Mutations in a minibinder designed against a Sutterellaceae peroxiredoxin

The target was a thioredoxin-dependent peroxiredoxin from Sutterellaceae, or possibly one domain of it. Enzymes of this family reduce peroxides.

Target sequence: MTDGRDLKAGDKAPDFELMTDAGESVRLSELRGHKVILYFYPEDNTPGCTAQAQDFRDTIKDFKALGYSIYGVSNDNQASHCDFRDRYKLTFPLLCDTDRTVSNLYGVMTEQVKDGKPRIRIERSTFVIDENGVLTHVLRNVVARVHVGELLKLLSGKDA

Starting binder, 64 residues: SSFFQYFSKKTRNIIFRILERMKAVVSNRLGEEMDDPKYEDETEKLLAIYAVISRMMDELKRLN

Predicted complex (target, then binder):
């Protein structure tokens, strides 16, 4: 089994199919011809995840002008994603990876110690995927409150 | 205008690599604490450090 931790620019992004918060199916391989920003976040409605989602919402036109569609992924269920979208007026799909299959496929699950006890959580990560389904950037362990601005700067200046 | 301009390219590259490692450490710590209110003060300090490291790395990129 190829380890998702080893994914790098130039690799084919692993295919998957997940349901959105709206109950629609998204399969990555059916998005060929379009650039994709696929980002993984730990949990709906927490301050960092909310700030990041709001930043994507507020800059979505800039990403679309560069040709990107944005998809958010967490292990939260559809009801949680619907609440998160409604509460913060999010403008992009949220994908439900409730069994953690896709999170494991992309190697974004990590162990954290909280209150002296281990727990498994998503490492905040962003995968930038071109029109051919190839990873152009693999950005792991990103900082919630600054990442979207950094990402937009990166993608705006890097096609040369 | 840049403190780093007084260093050779070799030295600037070494500094850049050190800053990359420091940025990674700060990012990992932020990931562990970001959404916990009892660490809000430490989180603000870590974000400030992250910003300084980022500016220094950007400056080094401009010179190289």
């Amino acid at each position: 089994m190829t380890d998702g931790r080893d994914l790098k620019a130039g690799d084919k992004a692993p295919d998957f199919e997940l349901m959105t918060d709206a109950g629609e199916s998204v399969r990555l391989s059916e998005l060929r011809g379009h650039k994709v920003i696929l980002y993984f976040y730990p949990e709906d409605n927490t301050p960092g995840c909310t700030a990041q989602a709001q930043d994507f919402r507020d800059t979505i036109k800039d990403f679309k002008a560069l040709g990107y569609s944005i998809y958010g992924v967490s292990n939260d269920n559809q009801a949680s994603h619907c609440d998160f979208r409604d509460r913060y007026k999010l403008t992009f799909p949220l994908l439900c990876d409730t069994d953690r299959t896709v999170s494991n496929l992309y190697g974004v699950m990590t162990e954290q110690v909280k209150d002296g006890k281990p727990r498994i959580r998503i490492e905040r990560s962003t995968f930038v995927i071109d029109e051919n389904g190839v990873l152009t950037h693999v950005l792991r362990n990103v900082v919630a409150r600054v990442h979207v601005g950094e990402l937009l700067k990166l993608l705006s200046g890097k096609d040369a | 205008s840049s403190f780093f301009q007084y260093f050779s390219k070799k030295t600037r590259n070494i500094i850049f690599r050190i800053l990359e490692r420091m940025k990674a450490v700060v990012s990992n710590r932020l990931g562990e604490e970001m959404d916990d209110p009892k660490y809000e003060d430490e989180t603000e300090k870590l974000l400030a450090i992250y910003a300084v490291i980022s500016r220094m790395m950007d400056e080094l990129k401009r010179l190289n």

The site on the target comprised Pro42, the stretch from Thr46 to Cys49, strand and loop residues between Gln112 and Arg124, the loop from Asn141 to Val146, Glu150 and Ala160. All structures and changes in binding described here were computed, and none was measured.

Each mutant was compared with the baseline, the best design up to that point. Mutations were always in the binder, and the residues named as contact partners belong to the target. The starting design, the first baseline, had no reliably predicted position on the target.

Mutant 1. M34K and D35N made the binder's central loop more positive, replacing two residues with no assignable contacts. The pair was computed to be unfavorable. The mutant also lacked a dependable binding mode, so no contact could explain the result.

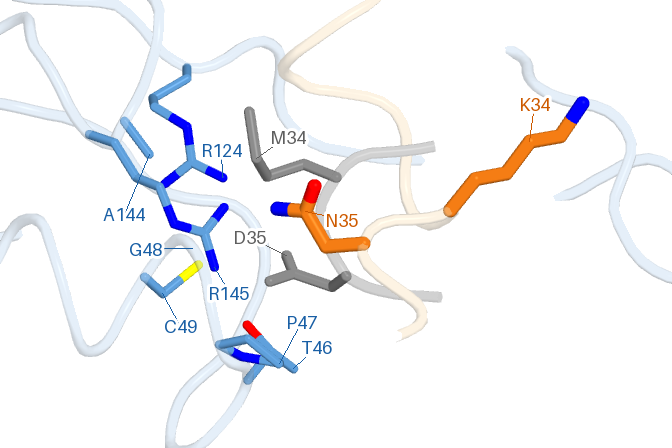
M34K and D35N near target Thr46 to Cys49, Arg124 and Arg145, with old side chains in gray, new ones in orange and target residues in blue. Only one of the repeated predictions is pictured each time, with dashes for its possible hydrogen bonds; only those that persist from model to model count as bonds in the text.

Mutant 2. D35E lengthened a loop acid and Y50F removed a hydroxyl from the binder's second helix; neither original residue had a known partner. Predicted affinity was lower. The placement remained uncertain and offered no structural reason.

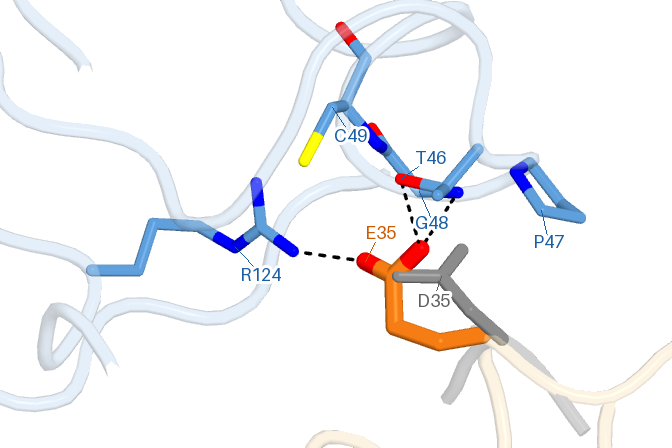
D35E beside target Thr46 to Cys49 and Arg124.

Mutant 3. M34E put an acid in the central loop and D58N removed one from the second helix, again at positions without defined contacts. Predicted affinity was much higher, and this mutant became the baseline. The binder now had a defined position, with Glu34 forming a salt bridge to Arg124 and packing against Ala144 while hydrogen-bonding to its backbone. The main chain of Glu34 also bonded to Arg145 and the Gly48 backbone. Asn58 had no lasting partner, so the likelier cause was a carboxylate anchoring the loop among the target's arginines.

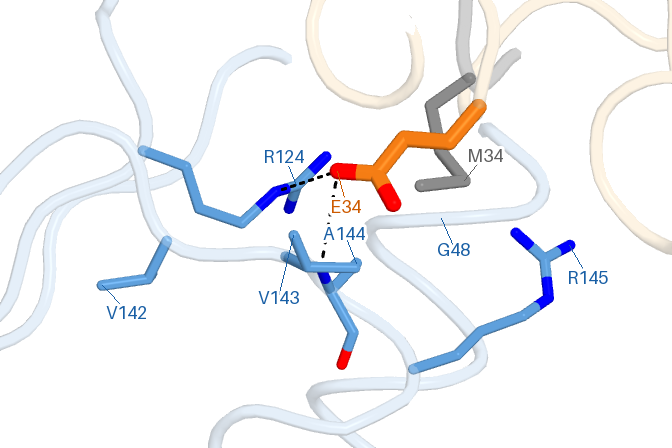
M34E with target Gly48, Arg124 and Val142 to Arg145.

Mutant 4. E40T, in the second helix, replaced a glutamate that formed a salt bridge with Arg145. The mutation was expected to hurt binding. Thr40, short and uncharged, made no persistent contact. Glu34 picked up a bridge to Arg145 and packing against Val143, but these apparently did not compensate.

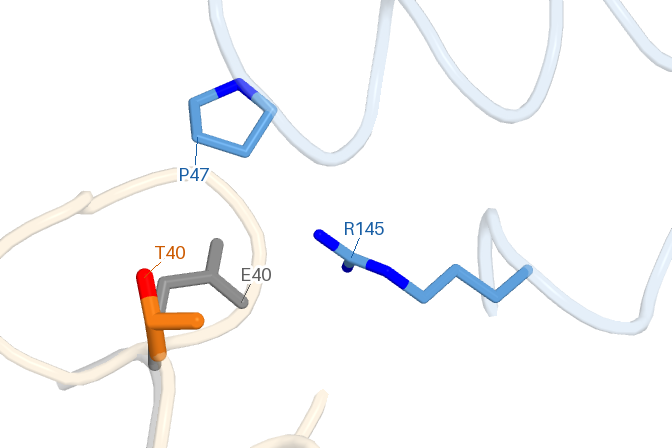
E40T near target Pro47 and Arg145.

Mutant 5. E34D shortened the loop acid that engaged Gly48, Arg124, Ala144 and Arg145. This mutant was inferior by the score. Asp34 kept the salt bridge and both bonds from its own main chain, and binder Asp36 gained packing against Lys114, but both contacts with Ala144 disappeared. Charge alone seemed insufficient without glutamate's extra methylene of reach.

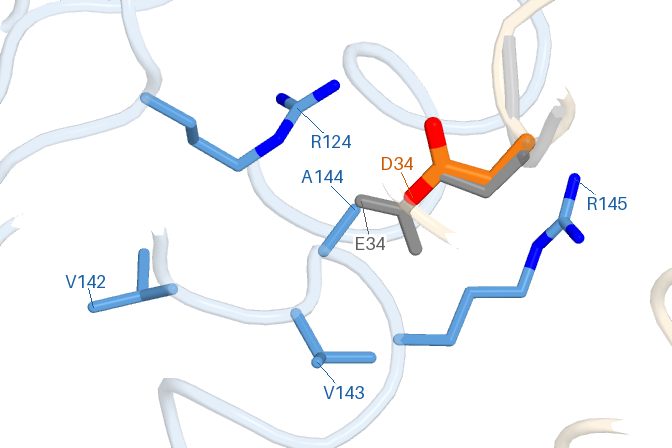
E34D with target Arg124 and Val142 to Arg145.

Mutant 6. E33I replaced a glutamate at the end of the first helix that had no stable contact with the target. It was predicted to be advantageous and was carried into the baseline. Ile33 had no partner either, leaving the gain unexplained by contacts; an effect on the shape of the adjoining loop was one possibility.

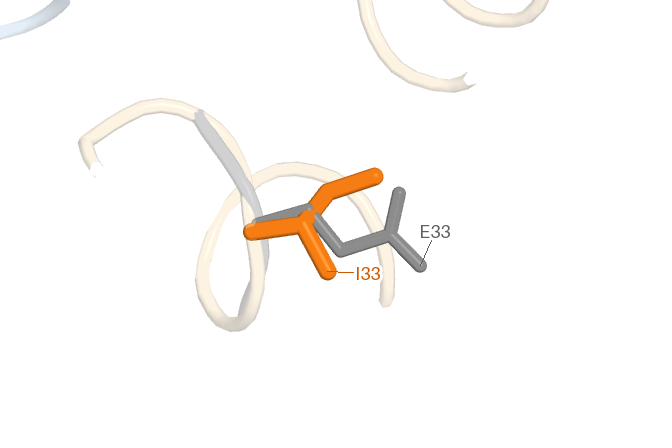
E33I, with no target residue close enough to be drawn.

Mutant 7. E34R reversed the charge facing Arg124, and E40Q neutralized the partner of Arg145. Together they were predicted to be severely damaging. The binder could no longer be placed with confidence, probably because it had given up two salt bridges and brought a positive charge to a positive surface. The share of each mutation was unknown.

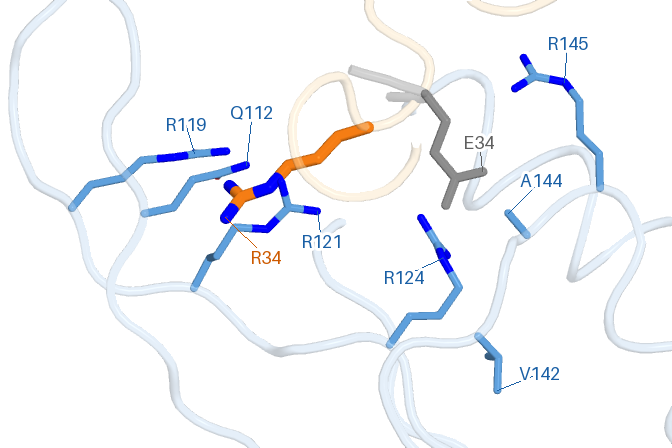
E34R, laid onto the earlier design's pose, near target Arg119, Arg121, Arg124 and Arg145.

Mutant 8. Q5K, near the binder's N terminus, and A51S, in the second helix, altered residues that did not engage the target. The pair was predicted to be tolerated, without benefit, and was not retained. Both new side chains likewise stayed out of the interface.

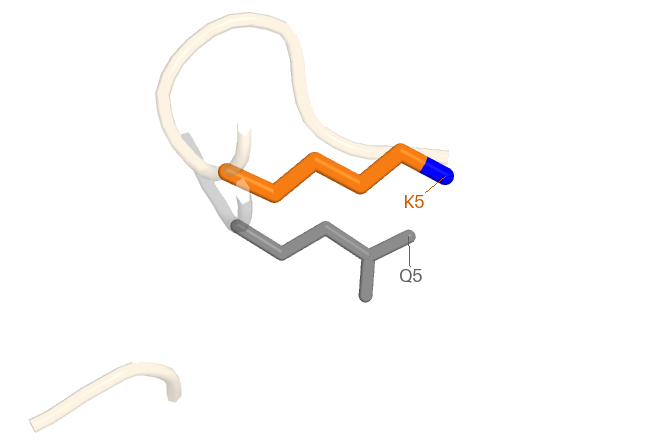
Q5K, with no target residue within drawing range.

Mutant 9. D36S changed a loop residue that grazed Pro47 and Lys114, while L47Y enlarged a second-helix residue resting against Arg145. The combination was computed to be unfavorable. Ser36 brushed only Pro47. Tyr47 packed against Val143, Arg145 and Val146 and hydrogen-bonded to the backbone of Ala144 and Arg145, and Glu34 gained contact with Val143. Losing an acid near Lys114, or accommodating the bulky ring, may have outweighed these additions.

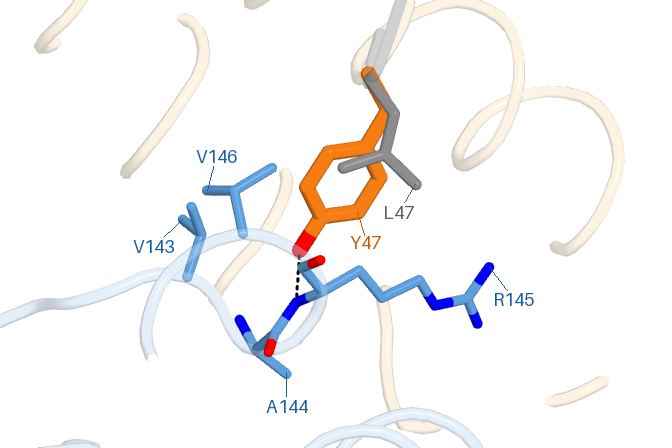
L47Y against target Val143 to Val146.

Mutant 10. G31E added a side chain where the first helix skimmed Gln112, and E34N replaced the acid that bridged to Arg124. Predicted affinity was far lower. The binder shifted, with Glu31 taking over the Arg124 bridge and Asn34 hydrogen-bonding to Thr46, Gly48 and Arg124 but leaving Ala144 and Arg145. Binder Asp35 lost its hold on Thr46 and its bond to the Gly48 backbone, and packed against Pro47 instead. Relocating the charge apparently could not preserve the loop's fit.

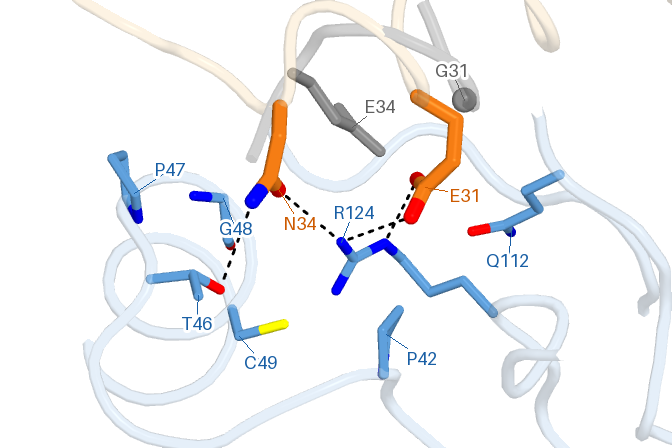
G31E and E34N with target Thr46 to Cys49, Gln112 and Arg124.

Mutant 11. G31A added a methyl group to the glycine near Gln112, and E34D shortened the acid touching Ala144 and Arg124. The pair was expected to hurt considerably. The binder again shifted: Ala31 lay loosely by Asn141, Asp34 bridged to Arg121 and Arg124, and Asp35 traded bonds with Thr46 and Gly48 for contacts with Pro47 and Arg145. E34D alone had been less harmful on an earlier baseline, suggesting that position 31 had little room for a side chain.

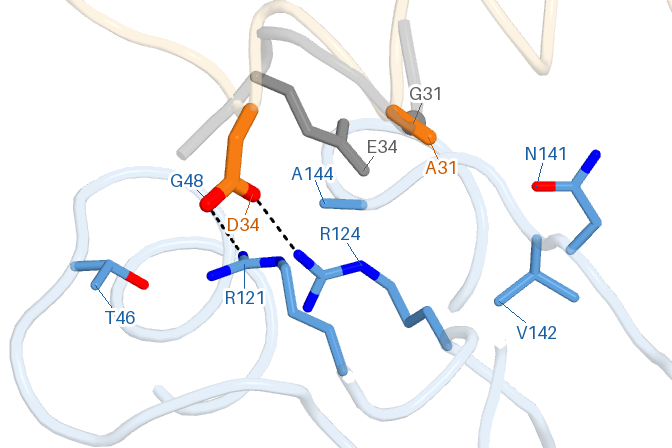
G31A and E34D with target Thr46, Gly48, Arg121, Arg124, Asn141 and Ala144.

Mutant 12. K45E reversed a charge in the second helix and N58D restored the starting aspartate, at two positions without target partners. Predicted affinity was essentially unchanged, and the baseline stood. Neither acid made a lasting contact, supporting the inference that M34E had driven the gain in mutant 3.

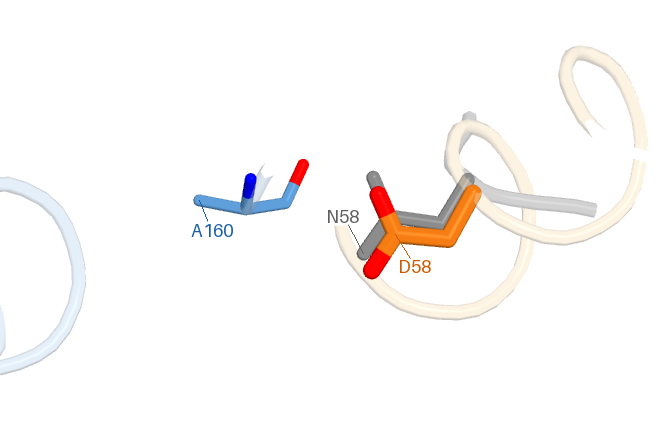
N58D near target Ala160.

Mutant 13. S27D altered a first-helix serine lightly touching Asn141 and Val143, and K38R replaced a loop lysine that formed a salt bridge with Asp115. This was computed to be strongly unfavorable. Asp27 remained in marginal contact, while Arg38 only grazed Lys114 and Asp115. The lost bridge or a charge beside nonpolar Val143 could have contributed, but the two were not separated.

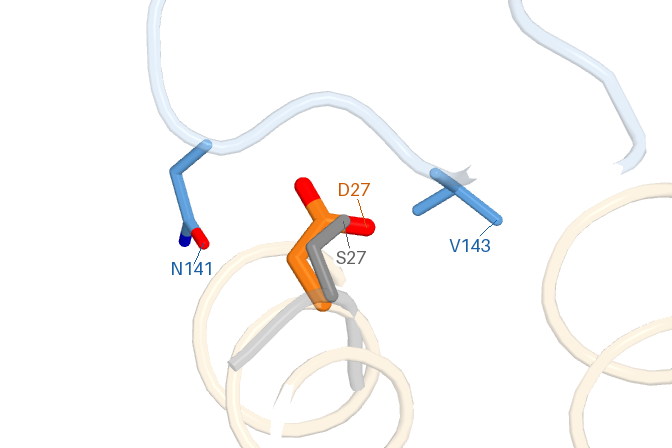
S27D beside target Asn141 and Val143.

Mutant 14. E32V replaced a first-helix glutamate that had no regular partner, and K38E reversed the charge paired with Asp115. The mutant was superior by the score and became the baseline. Val32 packed against Lys114, and its backbone hydrogen-bonded to Arg119. Binder Gly31 gained a main-chain bond to Gln112, and binder Tyr39 also settled against Lys114. Glu38 made no contact, so the Asp115 bridge was dispensable here. Closer packing along the lysine's aliphatic stem plausibly explained the gain, although neither mutation was tested alone.

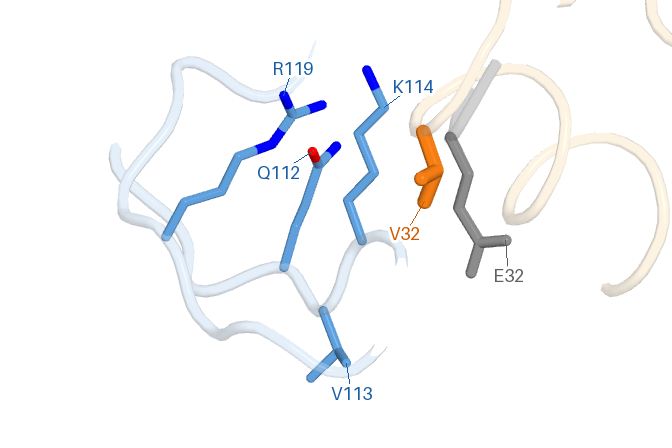
E32V with target Gln112 to Lys114 and Arg119.

Mutant 15. E34K placed a positive charge at the position paired with Arg124. Y50H replaced a second-helix tyrosine that lay against Val143, Val146 and Glu150 and hydrogen-bonded to the last. The pair was predicted to be highly damaging. No reliable binding mode remained, consistent with repulsion between Lys34 and the target's arginines.

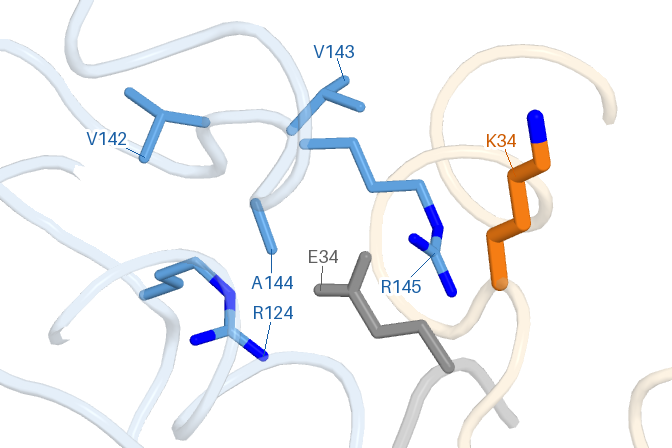
E34K near target Arg124 and Val142 to Arg145.

Mutant 16. Y50H alone exchanged the ring covering Val143, Val146 and Glu150 for a smaller one. It was predicted to be tolerated, with no clear gain, and was not adopted. His50 only brushed these three residues, so the tyrosine's contacts seemed to contribute little. This pointed to E34K as the main liability in mutant 15.

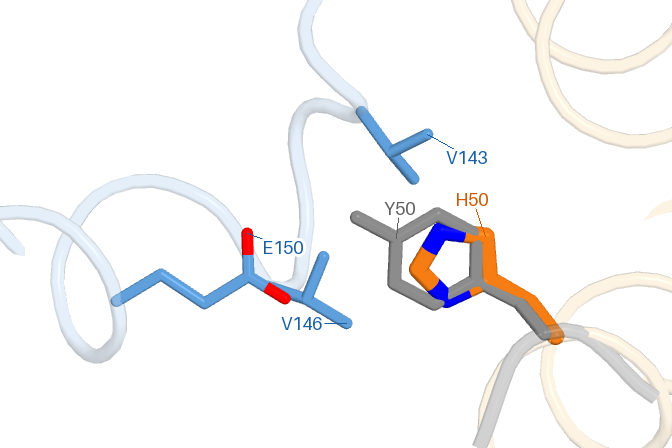
Y50H with target Val143, Val146 and Glu150.

Mutant 17. S27N enlarged the serine near Asn141 and Val143, and V32K replaced the valine engaging Lys114 and Arg119. Predicted affinity fell sharply. Asn27 kept the same faint contacts, but Lys32 merely grazed Gln112. The bond from Gly31 to Gln112 vanished, as did the packing of Asp36 and Tyr39 against Lys114. Repulsion of Lys32 by this basic patch was a likely cause, though both substitutions of Ser27 had now appeared in poorly ranked pairs.

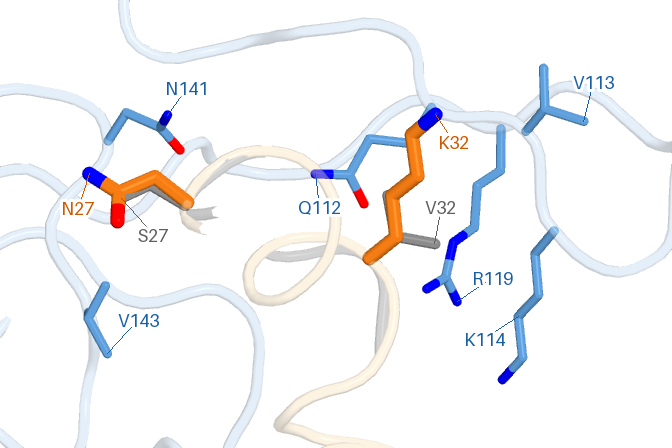
S27N and V32K with target Gln112 to Lys114, Arg119, Asn141 and Val143.

Mutant 18. D35E lengthened a loop aspartate that hydrogen-bonded to Thr46 and the backbone of Gly48 and Cys49, and bridged to Arg121 and Arg124. D36N neutralized its neighbor, which by now formed a salt bridge with Lys114. The pair was expected to hurt binding greatly. Glu35 kept most contacts but lost Arg121, Asn36 had no partner, and binder Gly31 and Val32 let go of Gln112, Lys114 and Arg119. The two aspartates probably helped hold this whole segment in place.

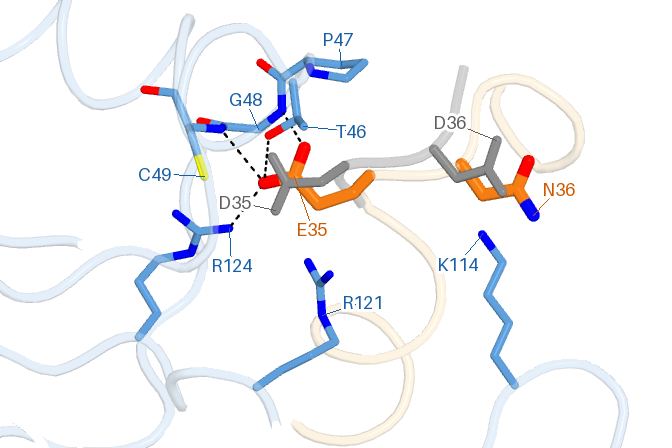
D35E and D36N with target Thr46 to Cys49, Lys114, Arg121 and Arg124.

Mutant 19. N28Q extended a first-helix amide that hydrogen-bonded to Asn141. The mutation was computed to be neutral, and the baseline was kept. Gln28 made the same bond, suggesting that either length could serve.

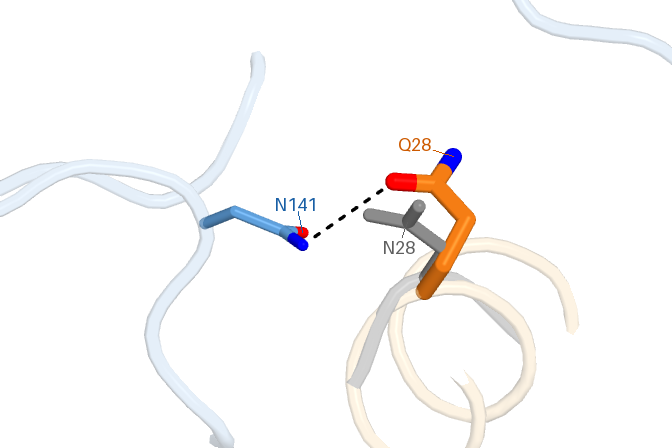
N28Q beside target Asn141.

The best design overall was mutant 14, carrying E32V, E33I, M34E, K38E and D58N. Its interface was confidently modelled, and its predicted affinity was much higher than that of the starting design.

Final sequence: SSFFQYFSKKTRNIIFRILERMKAVVSNRLGVIEDDPEYEDETEKLLAIYAVISRMMNELKRLN

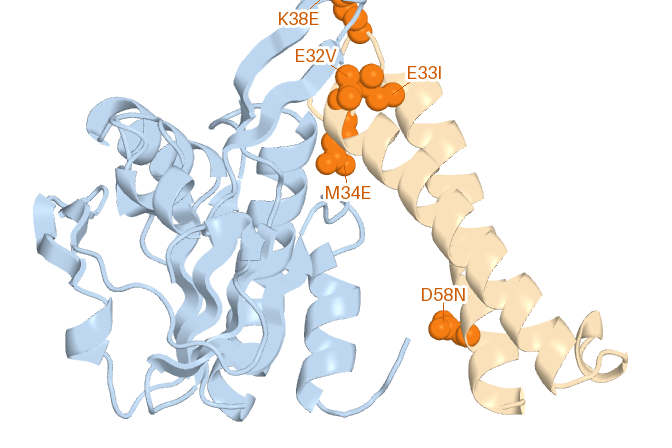
The final complex, with the target in pale blue, the binder in pale orange and side chains that differ from the start as orange spheres.

The predictions favored an acidic binder loop set against the target's basic residues. Position 34 called for glutamate, long enough to reach both Arg124 and Ala144. Asp35 served Thr46, Gly48, Cys49, Arg121 and Arg124, Asp36 paired with Lys114, and Glu40 paired with Arg145. Just before the loop, the preferred combination was glycine at 31, valine at 32 against Lys114, and isoleucine at 33, whose benefit had no evident contact behind it.

Around this core, binder Leu30, Pro37, Tyr39 and Leu47 packed against target Val143, Pro47, Lys114 and Arg145, respectively, while positions 28 and 50 each accepted a similar side chain. The predictions argued against shortening Glu34 or replacing Glu40 with threonine. On the evidence of paired mutations, they also disfavored positive charge at 32 or 34, a side chain at 31, larger residues at 27 and changes to the aspartates at 35 and 36.